Swaps in a minibinder against a Streptomyces YCII-related domain-containing protein

The target was a YCII-related domain-containing protein from Streptomyces.

Target sequence: MYLVHAQFAPPAVGGMWGEEMHLAGEEIRRDPRVQHVSCHPDGPSGPVLGVFVLARTVEAAEEQVAELCHTALRASPGLSGWRLARCEVVLSVLS

Starting minibinder: MSEEEIEAEREKQTTKNFIAVTKVFLSLYGDDPENKELIKELRKLLKELKKLYKEVMEDDEDLEEKFKEIEKLMDEMEEIMFQVRVNRRKRNQ

A model of the two together, with the target as the first chain:
């Protein structure tokens, strides 16, 4: 069980955290490996999605969340120019 | 199982896992004096979350309403954990 922080960067010109980022979070939550998604729009280096994910390793957790985030960005026209800047495991719970 | 029962079991498992994650967080950061008030609030919300978890495990009444309250608690608790980590990064810069 891993908490992954996916930090996003806005386009060079404009870009605001809005309903479309919340909808992207909901799309990510639909994956059966994802247990919860939290939104942190006011992160110091940009907005963050906190993703609780089931994975076997730290590397797998980060890869899965990054893939889900890239897919959500590609599927969301209102997020054009947004990119995933960082994707890191911040907590791990070994069972 | 019906669709409703499958979703309820998934939400129970999610809640159990979130409690475990929060306990790990507290073992790592629970004694940080810079974040004393945030940690105090997190412990309070964890106690509330454990109480609601026990209720949904023991009784099938009002599960949808109780899981809505659980989701709200988890969002508040993760916001606290996020802020604690932000404050620690600022200190280490």

Every structure and binding outcome here was predicted by computation, and none was measured.

1. Arg85Val came out as probably neutral for affinity. On the binder's third helix, arginine had rested against target Val90, whereas valine lay against target His5. One modest contact apparently substituted for another, and the starting design was retained.

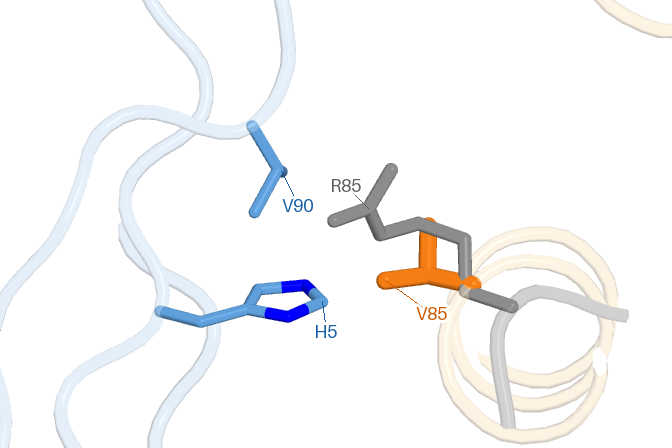
Arg85Val beside target His5 and Val90, with the old side chain gray, the new one orange and target residues blue. In every panel, a dashed line is a polar contact in that particular model; the text counts only contacts that most of the models share.

2. The Glu78Met mutant was predicted to bind far better and became the best design so far. This third-helix glutamate had touched target Leu3, Ser38 and His40, hydrogen-bonding to the serine. Methionine settled against target His36, Ser38 and Gly50, while binder Val24 gained contact with target Leu91 and binder Glu71 leaned against target His36. A flexible, nonpolar side chain probably suited this sheet surface better than a carboxylate, which is costly to remove from water.

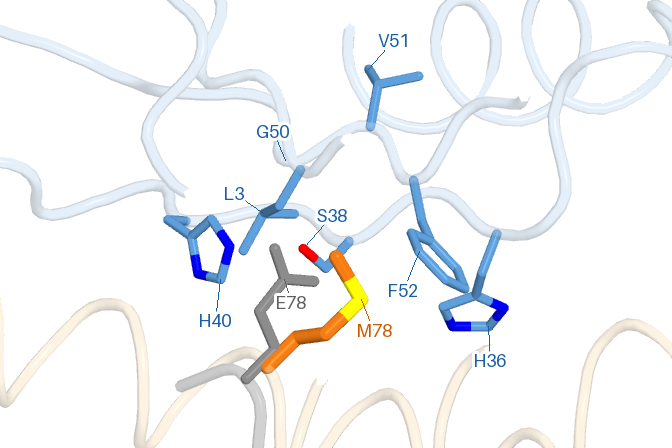
Glu78Met among target Leu3, His36, Ser38, His40 and Gly50.

3. With Asn17Met, affinity was expected to fall, so the swap was dropped. Both side chains reached from the first helix to target Met1 and Phe52, but only asparagine hydrogen-bonded to target Gln35. Losing that bond may explain the decline, although binder Val24 also left target Leu91.

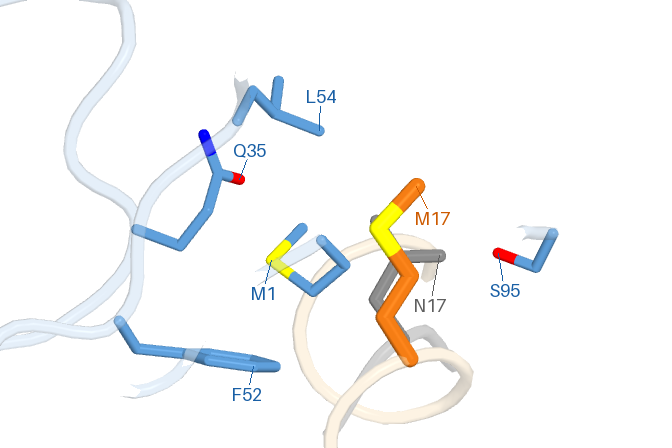
Asn17Met near target Met1, Gln35 and Phe52.

4. Met74Phe, set against the best design so far, gave better computed binding and was kept. Either residue at this third-helix position lay against target His36, so no new partner accounted for the gain. A flat, rigid ring may simply have fitted the histidine better.

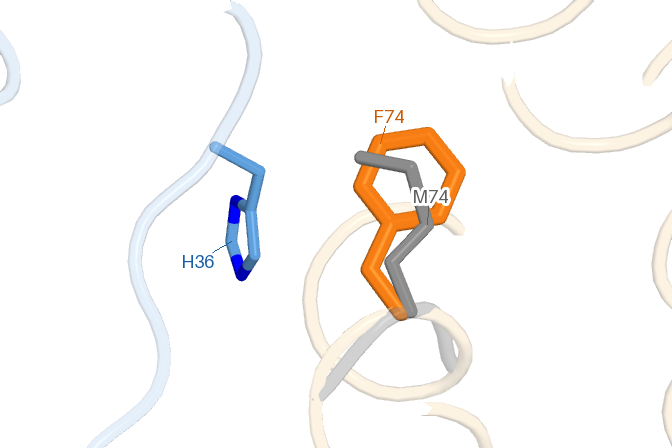
Met74Phe beside target His36.

5. With Glu11Tyr, predicted binding ranked alongside the best design so far, and glutamate stayed. Its salt bridge from the first helix to target Arg29 disappeared, and tyrosine found no lasting partner, though binder Val21 picked up target Met1. The bridge seemed to contribute little, unless that new contact offset its loss.

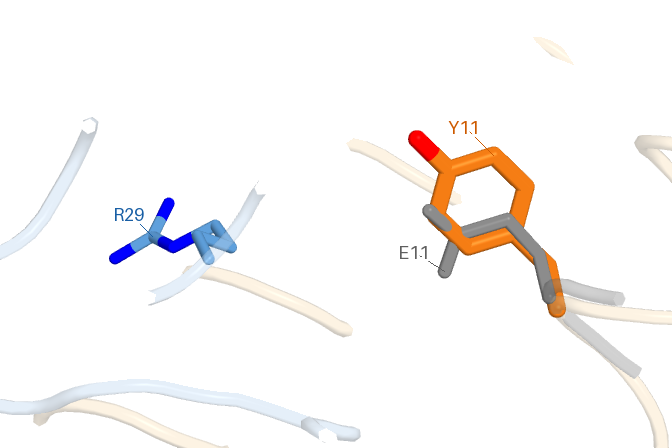
Glu11Tyr shown with target Arg29.

6. Relative to the best design so far, Glu71His was modelled as an equivalent binder and was not adopted. The third-helix glutamate had formed a salt bridge with target Arg29 and rested on target His36. The new histidine only grazed His36, suggesting that neither interaction mattered much.

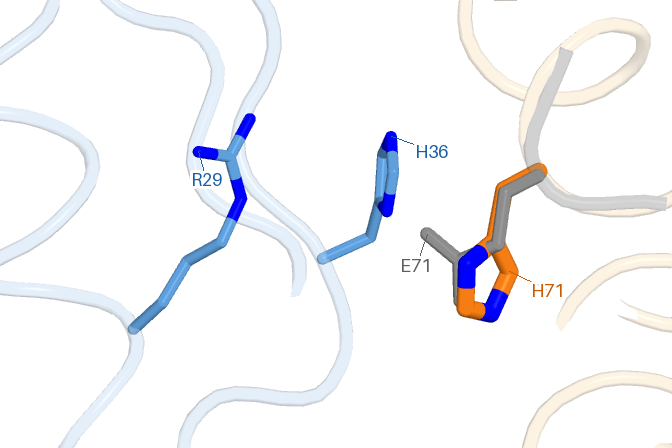
Glu71His near target Arg29 and His36.

7. Phe82Leu signalled a large loss of predicted affinity and was rejected. From the third helix, phenylalanine had spread across target His5, His40, Gly43 and Val48. Leucine no longer reached the loop residue Gly43, and binder Arg10 lost its hydrogen bond to the backbone of target Pro32. The smaller, branched side chain probably could not cover this patch as the ring had.

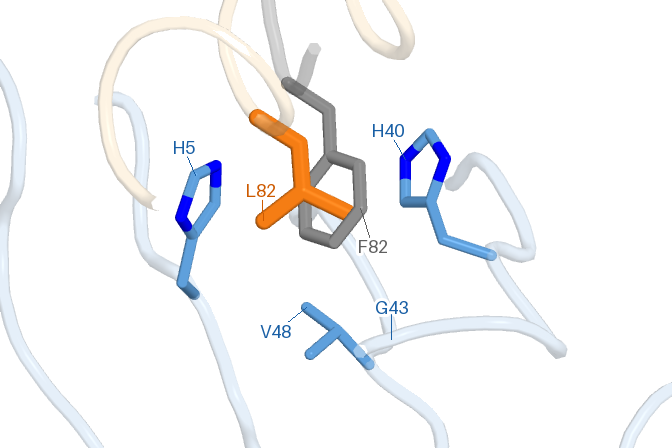
Phe82Leu among target His5, His40, Gly43 and Val48.

8. The Phe18Met mutant was predicted to be just as able to bind, and phenylalanine remained. Both first-helix side chains met target Phe52, so this contact appeared to accept nonpolar bulk with or without a ring.

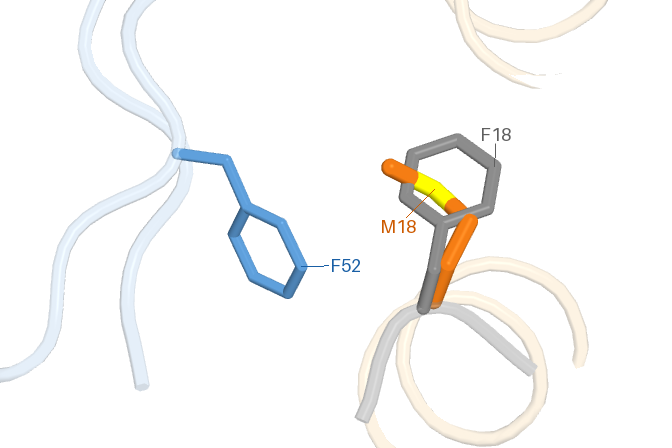
Phe18Met beside target Phe52.

9. With Val21Leu, affinity was expected to rise, and the swap was carried forward. Valine, on the first helix, had touched target Phe52 and Val93. Leucine kept those partners and extended to target Leu91, its extra length presumably filling this hydrophobic patch more completely.

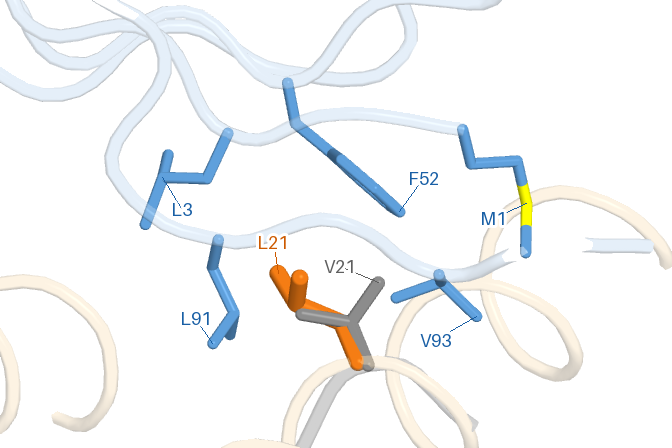
Val21Leu among target Met1, Leu3, Phe52, Leu91 and Val93.

10. Glu71Phe, compared with the best design so far, now carrying Leu21, gave equivalent computed binding and was set aside. The salt bridge to target Arg29 gave way to a glancing contact with target His36. Binder Arg10 again lost its bond to target Pro32, here without evident cost, making that bond an unlikely explanation for the Phe82Leu result.

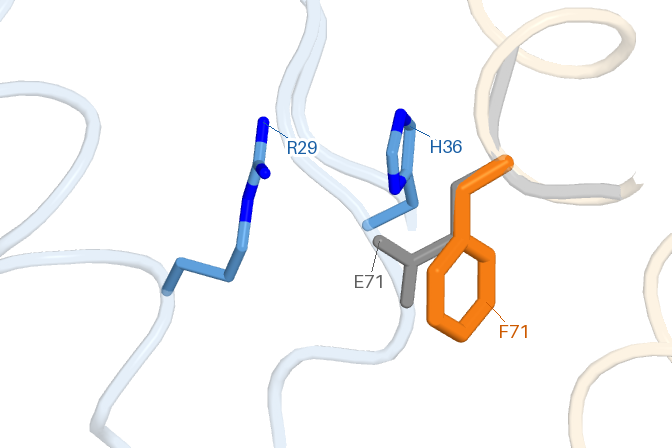
Glu71Phe near target Arg29 and His36.

11. With Glu71Gln, the binder likely stood level with the best design so far in predicted affinity, so nothing changed. Glutamine preserved glutamate's size without its charge, giving up the bridge to target Arg29 and only brushing target His36. The charge again looked dispensable.

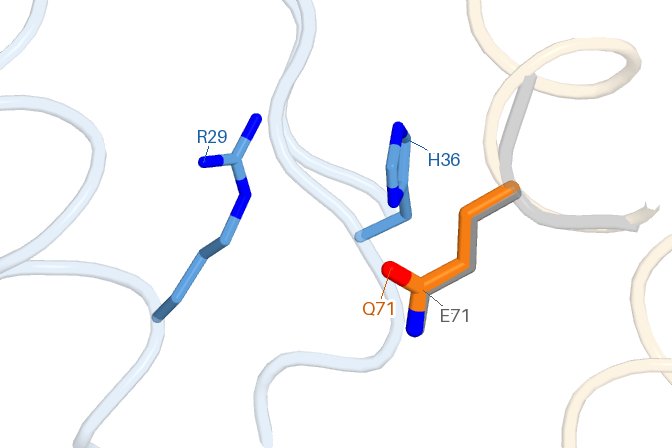
Glu71Gln shown with target Arg29 and His36.

12. Relative to the best design so far, Arg85Ala was predicted to bind about equally well and was not retained. Trimming the side chain removed its contact with target Val90 and left just a faint touch on target His5. Arginine apparently added little here.

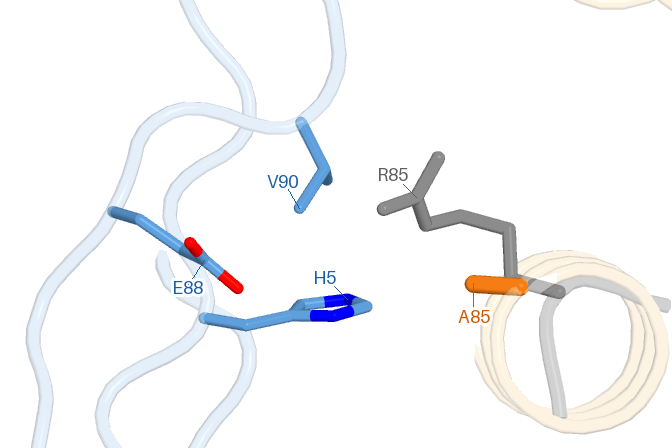
Arg85Ala near target His5, Glu88 and Val90.

13. Phe82Arg registered as a predicted loss of affinity and was discarded. Arginine stayed against target His5 and His40 but gave up Gly43 and Val48, while binder Met78 slipped off target His36. As with leucine, incomplete coverage of the patch was a plausible cause, though the contacts did not explain why arginine's penalty was milder.

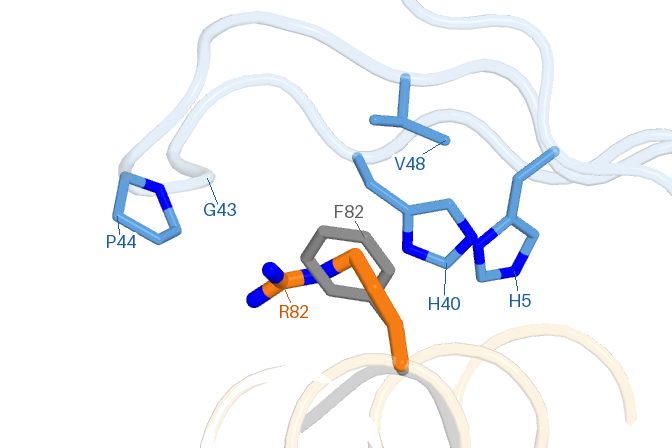
Phe82Arg among target His5, His40, Gly43, Pro44 and Val48.

14. The Glu71Thr mutant was expected to bind much as before and was left behind. Threonine lacked the bridge to target Arg29 and scarcely reached target His36, and the bond from binder Arg10 to target Pro32 went too. A small polar residue thus seemed as acceptable here as an aromatic one.

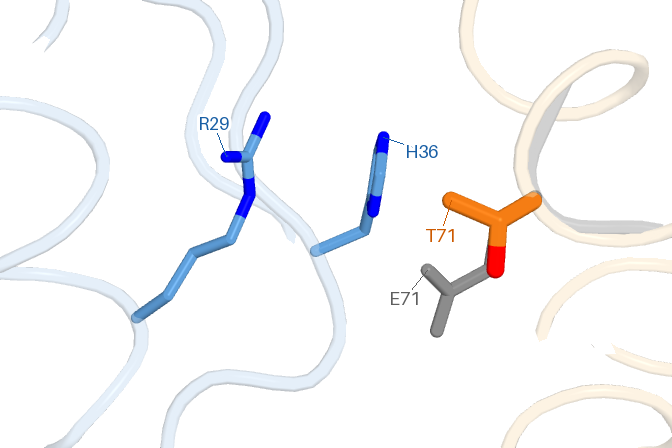
Glu71Thr beside target Arg29 and His36.

15. With Arg89Gln, affinity was predicted to stay put, and arginine was kept. Near the end of the third helix, it had formed a salt bridge with target Glu88 while sitting close to the positive target Arg86. Glutamine made no persistent contact, so removing an attraction and a repulsion together may have evened out.

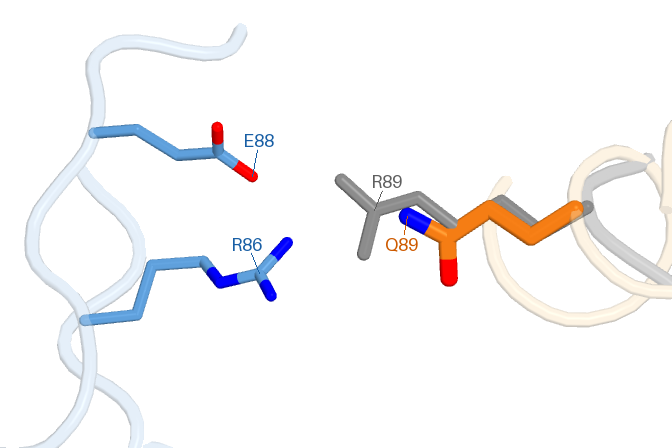
Arg89Gln near target Arg86 and Glu88.

16. Asp75Gln, weighed against the best design so far, gave worse computed binding and was dropped. The third-helix aspartate had hydrogen-bonded to target His36, which glutamine hardly met. Binder Glu71 took up a bond to that histidine and binder Met78 reached target Leu3, but binder Arg10 and Arg89 lost their links to target Pro32 and Glu88, respectively. The short carboxylate probably suited His36 better, although these wider shifts blurred the cause.

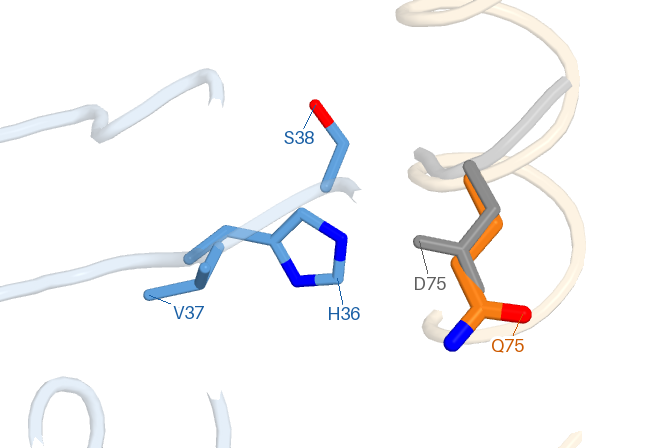
Asp75Gln beside target His36, Val37 and Ser38.

17. With Glu79Tyr, predicted binding ranked far below the best design so far, and the swap was rejected. A hydrogen bond from the third helix to target His40 became a simple packing contact. Binder Met78 moved from target His36 toward Leu3 and Val51, and binder Asp75 met target Ser38, while binder Val24 and Arg10 let go of target Leu91 and Pro32, respectively. The bulky ring may have both cost a useful bond and unsettled the surrounding fit.

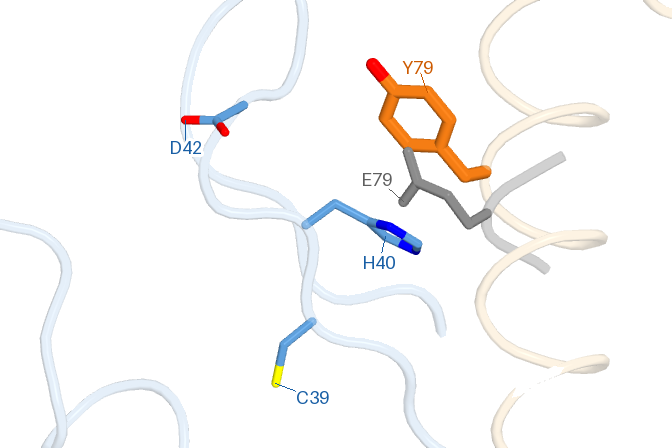
Glu79Tyr near target Cys39, His40 and Asp42.

18. Relative to the best design so far, Arg85Trp was modelled as an equivalent binder and was not adopted. Tryptophan kept the contact with target Val90 and added target His5, while binder Arg10 lost its bond to target Pro32. Adding bulk here appeared to matter as little as removing it.

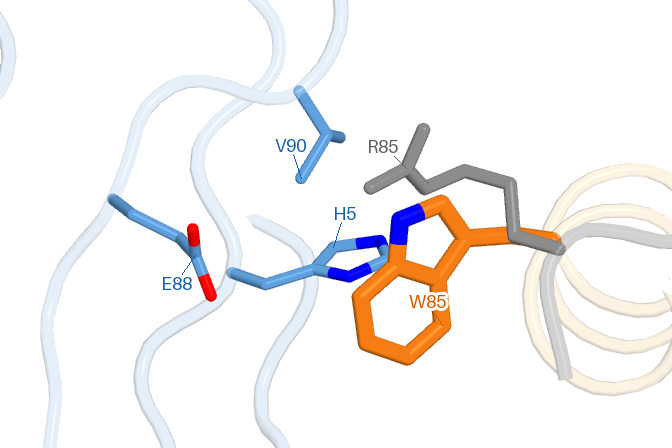
Arg85Trp among target His5, Glu88 and Val90.

The best design overall carried Val21Leu/Met74Phe/Glu78Met. It was predicted to bind far better than the starting design, and its interface was modelled with confidence.

Final minibinder: MSEEEIEAEREKQTTKNFIALTKVFLSLYGDDPENKELIKELRKLLKELKKLYKEVMEDDEDLEEKFKEIEKLFDEMMEIMFQVRVNRRKRNQ

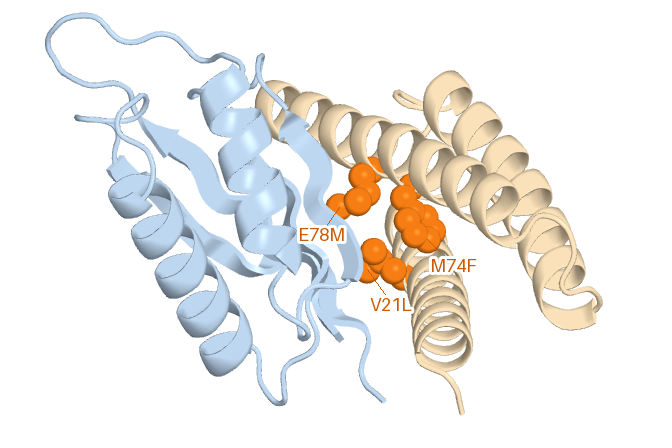
The whole final complex, with the target pale blue, the binder pale orange and the changed side chains Leu21, Phe74 and Met78 as orange spheres.

The predictions favored a binder whose first and third helices laid nonpolar side chains across the target's strands. Methionine at binder position 78, over target His36, Ser38 and Gly50, gave the largest gain. Phenylalanine was preferred at 74, against target His36, and leucine at 21, against target Phe52, Leu91 and Val93. Position 82 did best with its phenylalanine spanning target His5, His40, Gly43 and Val48, whereas 18 accepted either phenylalanine or methionine.

Around that core, the predictions favored keeping the hydrogen bonds from binder Asn17 to target Gln35, binder Asp75 to target His36 and binder Glu79 to target His40. The charged binder residues at 11, 71, 85 and 89 tolerated every swap tried, without gain. The changes to avoid, on this computed evidence, were replacing the ring at 82 with leucine or arginine, and trading the hydrogen-bonding residues at 17, 75 and 79 for longer or bulkier ones that lost those bonds.